# Minibinder mutations against the Hpt domain-containing protein of Streptomyces pristinaespiralis

Target, the Hpt domain-containing protein: MTCCCGTRGADPTVRRPPPTVRRPDRAAQRPGTATGPGGSGTRLTLIRPGRRGLMRDIEALLDELRRLPSSRPADAGDLEALLATVRSAAGRWADVLYEIRESARGIAGPRGEAALEVAFRRAEESYVELEIALSDCARNTGR

Starting minibinder: MLEFLAAFFIAQIDTLLVVLNVLIDNRKNKHSDDDDDDDKDDDKDDDDDLDEIIKKLKQLYKEFIKIIKKLF

Folding the sequences together gives this model.
Amino acid sequence: MTCCCGTRGADPTVRRPPPTVRRPDRAAQRPGTATGPGGSGTRLTLIRPGRRGLMRDIEALLDELRRLPSSRPADAGDLEALLATVRSAAGRWADVLYEIRESARGIAGPRGEAALEVAFRRAEESYVELEIALSDCARNTGR
Amino acid sequence: MLEFLAAFFIAQIDTLLVVLNVLIDNRKNKHSDDDDDDDKDDDKDDDDDLDEIIKKLKQLYKEFIKIIKKLF
Repeated sequence: MTCCCGTRGADPTVRRPPPTVRRPDRAAQRPGTATGPGGSGTRLTLIRPGRRGLMRDIEALLDELRRLPSSRPADAGDLEALLATVRSAAGRWADVLYEIRESARGIAGPRGEAALEVAFRRAEESYVELEIALSDCARNTGR
Repeated sequence: MLEFLAAFFIAQIDTLLVVLNVLIDNRKNKHSDDDDDDDKDDDKDDDDDLDEIIKKLKQLYKEFIKIIKKLF
């Protein structure tokens, strides 16, 4: 008899990782712009259960893209609105790639990890280029 | 400007295909082609995430293609 270590009075094992990591407070701390290559990524790491956050971000991106106008912009205002939506989607896409890269760290092998890093950096660069284009477009039209 | 946007989306498609290749290579050691996923959510934490991510990224690829067709 013996193994009555079953005193699970401690409720322990399943304390369910404190859901603290569920607070995606990144919204307040996300620098959005090139935070600099300091590369500290402090709170974006750690959690394996990022599946819901990542999937939700991908769904939000899909929804955003589906809402793009169904035809070419008819005037400069429509073009600026399209660019603004595309910029928003591009930022979310870069966030998605960042999360994918972090989730695959240590799992995808060295070549896979390098490819994901390149993919993320290219998405960041594309976002910056789009932001510049939108800014130029808005200034020239006076919007 | 539409040409700029088309190039932008083409670049994202290229990036997306790279990502898909990496994720699909990671998955190949586990499952055959499974596109029906009723109970994958509570299986292993990693396997379900990967399959669903790949599925959603394929949807995203289709959306990028659609946008390029609208702009062109």

All structures and binding outcomes described here were computed by predicting each complex and assessing its interface, and none was measured.

## L57P

L57P, in the binder's second helix, gave a predicted loss against the starting design, which served as the initial reference. Leu57 had rested against target Ile100, whereas proline found no lasting partner, and the contact between binder Leu23 and Ile100 disappeared too. Proline probably both removed hydrophobic bulk and disturbed the helix. The mutation was dropped.

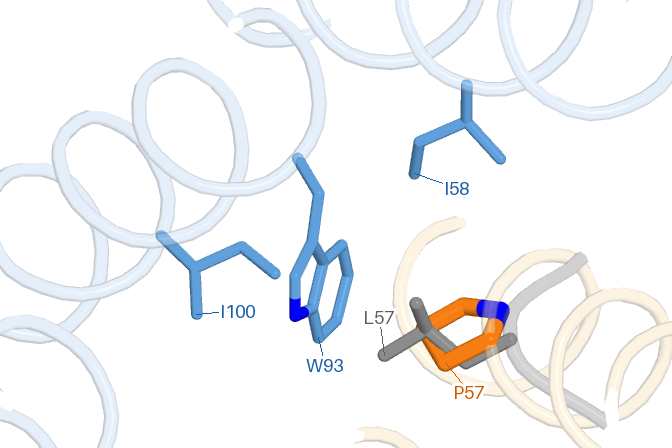
L57P near target Ile58, Trp93 and Ile100, with the old side chain in gray, the new one in orange and target residues in blue. Each close-up shows one of several predicted models, with close polar atoms joined by dashes; the discussion ignores those that don't recur across predictions.

## V18P+D49W

The pair V18P+D49W was predicted to be tolerated, with no real change from the reference, and was not kept. In the binder's first helix, Val18 had only grazed target Ala115, so little contact was lost when proline made none. In the second helix, Trp49 gave up the aspartate's salt bridge to target Arg51 but lay against both Arg51 and Ser103, which may have been an even trade.

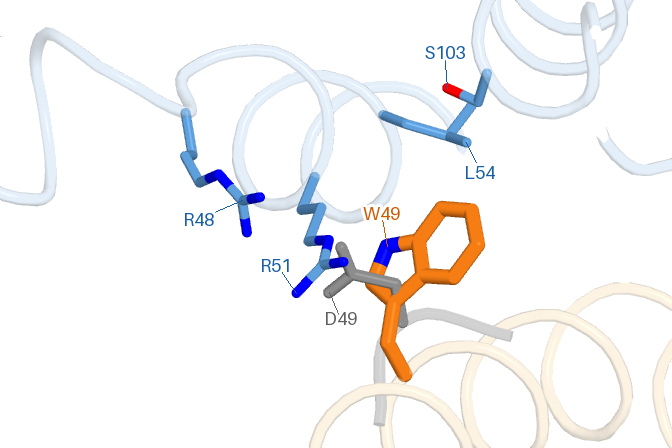
D49W with target Arg48, Arg51, Leu54 and Ser103.

## M1I+F4H

By the score, M1I+F4H was inferior, and the reference stood. At the binder's N-terminus, Met1 had touched target Leu79 and Leu83, while isoleucine touched Leu83 and Ala133. Phe4, early in the first helix, had covered target Glu129, Leu130 and Ala133, of which histidine kept only Ala133. A smaller, more polar ring may suit this largely nonpolar patch less well, although neither mutation was tested alone.

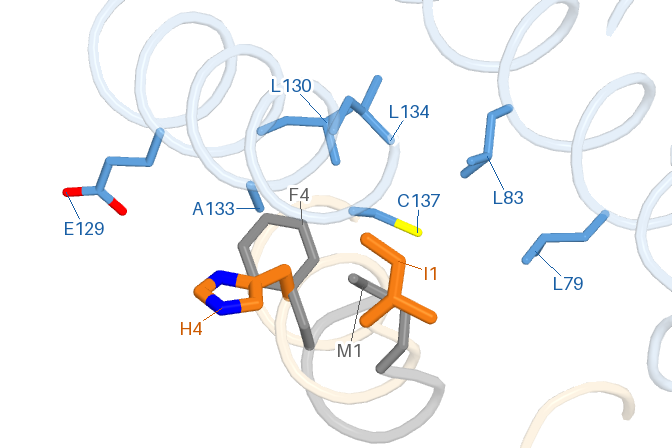
M1I+F4H among target residues including Leu79, Leu83, Glu129, Leu130 and Ala133.

## E52K+E63I

E52K+E63I, both in the second helix, left predicted affinity about where it was and was not adopted. Binder residue 52 leaned on target Met55 whichever charge it carried. Ile63 retained the glutamate's contacts with target Leu62 and Leu65 but lost Arg66, salt bridge included. That charge pair therefore seemed dispensable in this mutant.

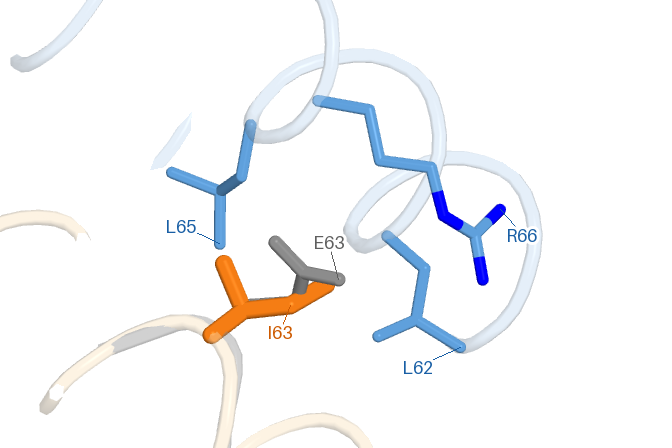
E63I beside target Leu62, Leu65 and Arg66.

## M1S

M1S brought a predicted gain and became the new reference. The binder's terminal methionine had lain against target Leu79 and Leu83, whereas the small, polar serine merely brushed Leu79. The contacts did not explain the improvement, but the result suggested that a hydrophobic residue was unnecessary here.

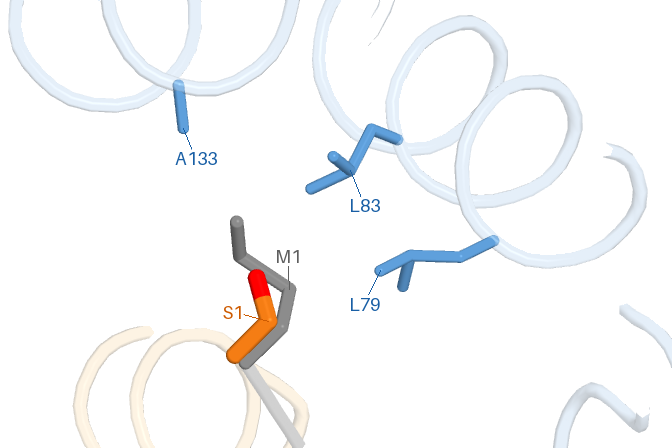
M1S with target Leu79, Leu83 and Ala133.

## D14E+L60A

Added to the M1S reference, D14E+L60A was expected to reduce affinity and was discarded. Asp14 in the first helix had formed a salt bridge with target Arg122, which the longer glutamate did not maintain. Leu60 in the second helix had nestled among target Leu61, Leu62 and Trp93, while alanine scarcely reached Leu62 and Leu65. The binder also shifted on the target, and its Gln12 no longer lay against Trp93. Either mutation could have been responsible.

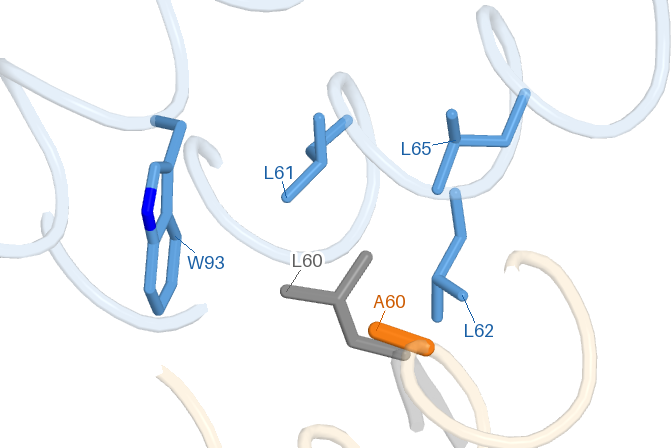
L60A facing target Leu61, Leu62, Leu65 and Trp93.

## D49N

By the model, the D49N mutant was about as likely to bind as the reference, which stayed in place. Asp49 in the second helix had sat against target Arg51, and the neutral asparagine made only a glancing contact with Met55. A backbone hydrogen bond from binder Leu71 to target Arg72 also went missing. As with the earlier tryptophan, position 49 appeared not to need a negative charge.

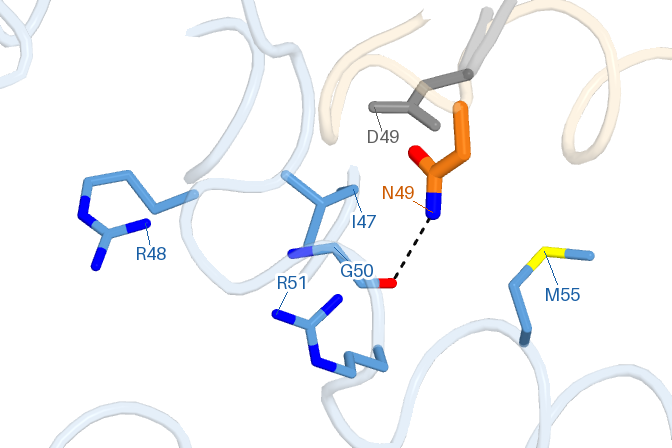
D49N near target residues including Arg48, Arg51 and Met55.

## L57N

L57N was predicted to be severely damaging and was rejected. In the reference, binder Leu57 met target Trp93 and Ile100, but asparagine only skimmed these and Ile58. New contacts elsewhere, including a backbone hydrogen bond between binder Asp46 and target Arg51, did not compensate. Together with L57P, this implied that the site wants a sizeable nonpolar side chain, and that an amide is costly among hydrophobic neighbours.

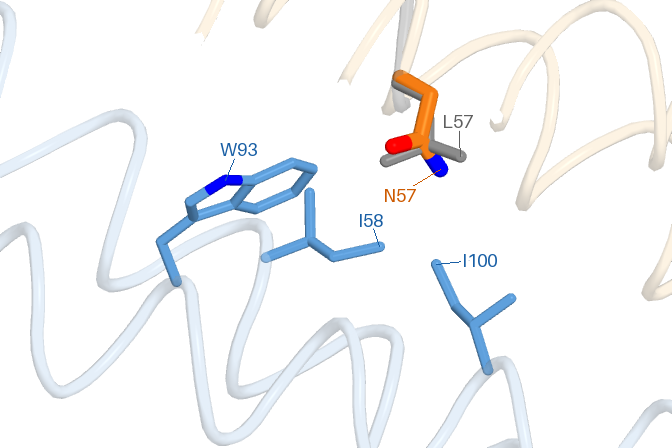
L57N with target Ile58, Trp93 and Ile100.

## E52S+L71A

Neither a gain nor a loss was predicted for E52S+L71A, and it was not carried forward. Binder Ser52 still touched target Met55, as glutamate had. At the end of the second helix, Ala71 lacked the backbone hydrogen bond that Leu71 had made to target Arg72, and neighbouring Lys70 left target Ser70. These contacts may have mattered little, or been offset by a new one between binder Phe9 and target Leu65.

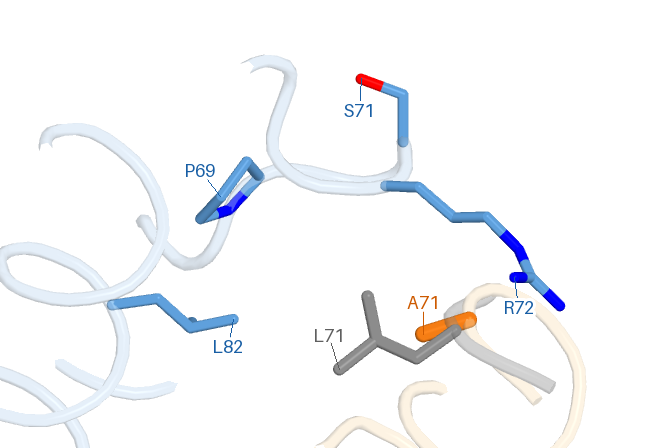
L71A near target Pro69, Ser71, Arg72 and Leu82.

## L60W+L71W

L60W+L71W produced a large predicted loss, so the reference was unchanged. Binder Trp60 kept the leucine's contacts with target Leu61, Leu62 and Trp93 and added Leu65. Trp71 preserved the backbone bond to target Arg72, spread over Leu68, Pro69, Ser71 and Leu82, and hydrogen-bonded to the Pro69 backbone.

These added contacts did not account for the result. One possibility is that the bulky rings kept the helices from seating well, since binder Val19 lost touch with target Leu116, but the effect could not be assigned to either tryptophan.

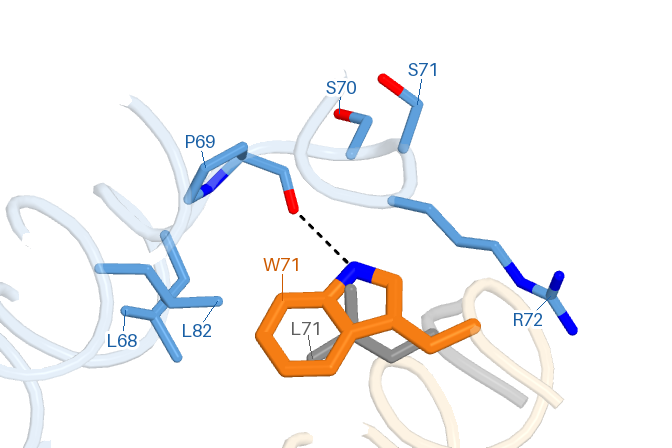
L71W alongside the target stretch from Leu68 to Arg72, and Leu82.

## F4K+Q12I

The first-helix mutant F4K+Q12I was roughly level with the reference by the score and was not retained. Phe4 had contacted target Leu83, Glu129, Leu130 and Ala133; lysine stayed on Ala133 and formed a salt bridge with Glu129. Ile12 remained against target Trp93 but could not make the glutamine's hydrogen bonds to Trp93 and Ser126.

Meanwhile, binder Thr15 gained a hydrogen bond to Trp93, and binder Ala11 and Asp14 settled against target Arg122. The new interactions plausibly balanced those that were lost.

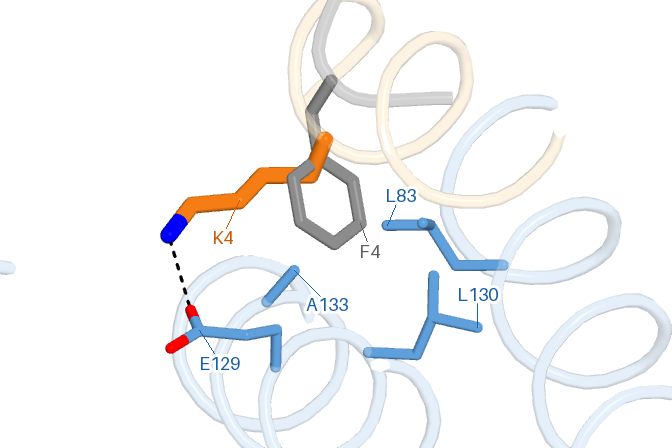
F4K with target Leu83, Glu129, Leu130 and Ala133.

## L16D+I53A

With L16D+I53A the binder was far less likely to bind, by the model, and both mutations were dropped. Leu16 in the first helix had rested on target Trp93, and Ile53 in the second on target Leu54 and Met55. The mutant could not be placed reliably on the target, so its contacts were unknown. A carboxylate beside the aromatic ring and a shortened hydrophobic side chain were both plausible causes.

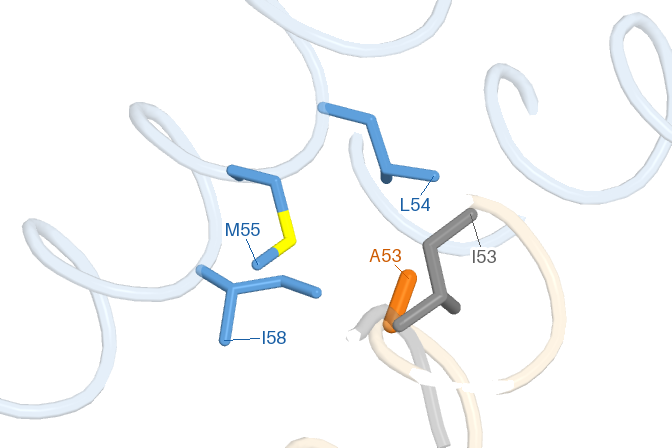
I53A with target Leu54, Met55 and Ile58.

## D46W+K70L

D46W+K70L was expected to enhance affinity, and both mutations joined M1S in the reference. Asp46, early in the second helix, had lacked a stable partner, whereas tryptophan reached target Arg51, Ser103, Ala104 and Ile107. Near the other end of that helix, Lys70 had touched target Ser70; leucine instead lay along Ser71 and Arg72 and made a backbone hydrogen bond to Arg72.

Binder Asn26 also gained a hydrogen bond to the backbone of target Ile107, and binder Gln59 one to target Arg66, while contacts near the binder's N-terminus rearranged. Securing both ends of the helix may have helped, though the share of each mutation was unresolved.

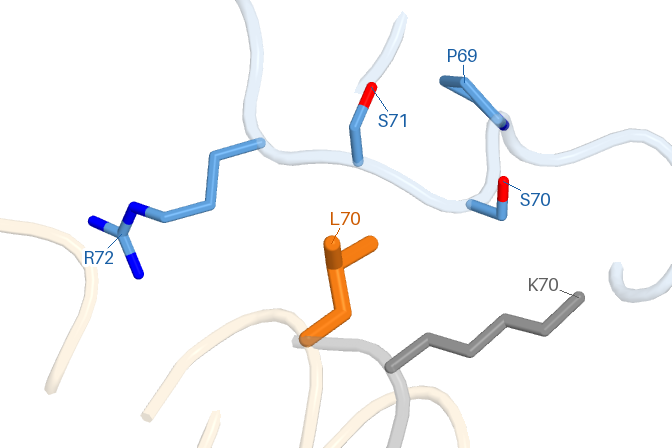
K70L beside target Pro69, Ser70, Ser71 and Arg72.

## F64M

A predicted loss followed from F64M, which was not kept. Phe64 in the second helix had spanned target Leu65 and Trp93, but methionine made only slight contact with Leu65. Farther away, binder Phe4 parted from target Leu134. The broad, rigid ring probably filled this space better than a flexible chain could.

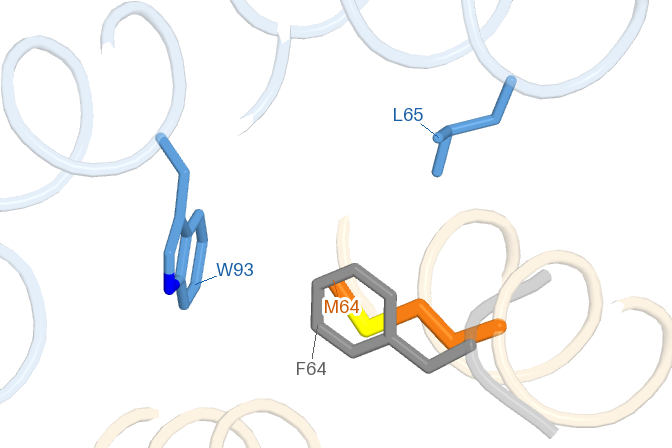
F64M with target Leu65 and Trp93.

## V18L+Q59E

V18L+Q59E was predicted to be advantageous and was taken into the reference. Where binder Val18 had hardly reached target Ala115, the longer leucine engaged Ala115, Val118 and Ala119, a nonpolar patch on a target helix. In the binder's second helix, Glu59 kept the glutamine's contact with target Leu62 and turned its hydrogen bond to Arg66 into a salt bridge. Binder Leu5 also regained contact with target Leu82. Better hydrophobic coverage, the charge pair or both may have contributed.

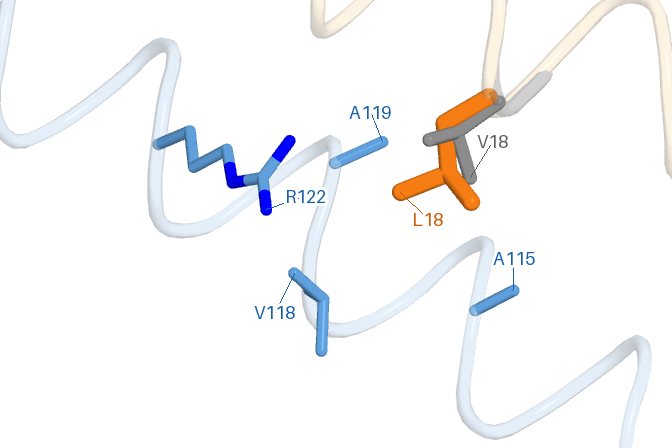
V18L facing target Ala115, Val118, Ala119 and Arg122.

## L16A+L60A

The double alanine mutant L16A+L60A was inferior to the updated reference by the score and was set aside. Binder Ala16 still touched target Trp93, as leucine had. Ala60 lost Trp93 and was left with marginal contacts to target Leu61, Leu62 and Leu65. Both mutants containing L60A fared worse, which pointed to an underfilled site at position 60, although that mutation was never made alone.

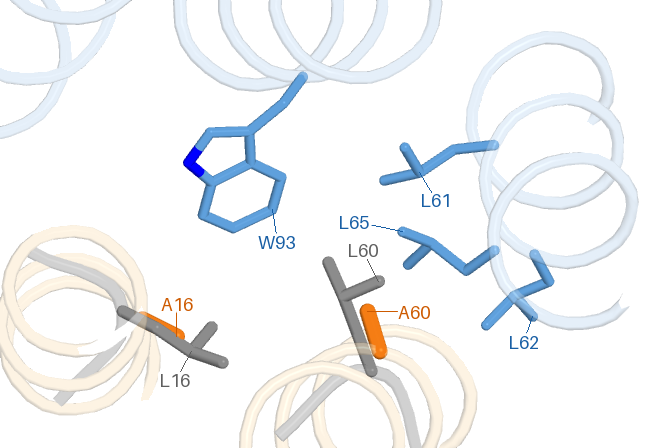
L16A+L60A with target Leu61, Leu62, Leu65 and Trp93.

## M1S+V18L+D46W+Q59E+K70L

The best design overall carried M1S+V18L+D46W+Q59E+K70L. It was far superior to the starting design by the score, and its interface was predicted with confidence.

Final sequence: SLEFLAAFFIAQIDTLLLVLNVLIDNRKNKHSDDDDDDDKDDDKDWDDDLDEIIKKLKELYKEFIKIIKLLF

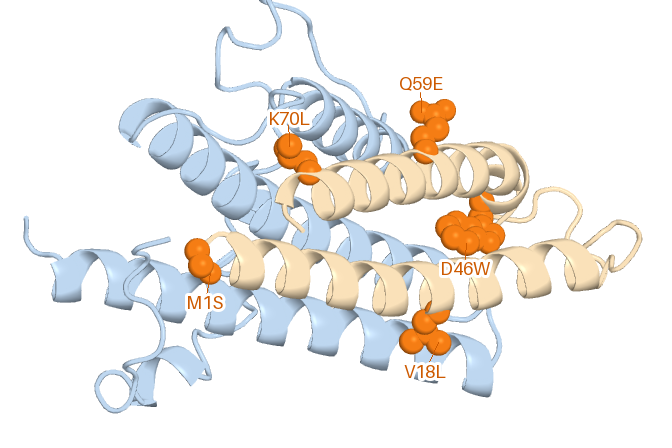
The whole final complex, with the target in pale blue, the binder in pale orange and side chains that differ from the start as orange spheres.

The predictions favored two binder helices presenting a hydrophobic face to target Trp93 and its nonpolar neighbours, including Leu61, Leu62, Leu65 and Ile100. Single mutations gave the clearest support to leucine at binder position 57 and phenylalanine at 64. Paired mutations suggested keeping medium-sized aliphatic side chains at 16, 53 and 60.

Around this core, the model preferred serine to methionine at binder position 1. It also favored tryptophan at 46, against target Ser103, Ala104 and Ile107, together with leucine at 70 on the target's Ser71–Arg72 loop. Leucine at 18, over target Ala115, Val118 and Ala119, was favored together with glutamate at 59, opposite target Arg66. Binder positions 49, 52 and 63 accepted quite different side chains, and Lys4 with Ile12 was tolerated as a pair.

The changes to avoid, according to the predictions, were proline or a polar residue at binder position 57 and loss of the ring at 64. Less certainly, because they came in pairs, the same held for a charge at 16, alanine at 53 or 60, isoleucine at 1 with histidine at 4, and tryptophans at both 60 and 71. Extra bulk was associated with predicted gains where it reached uncovered target surface, but not where leucine already filled the core.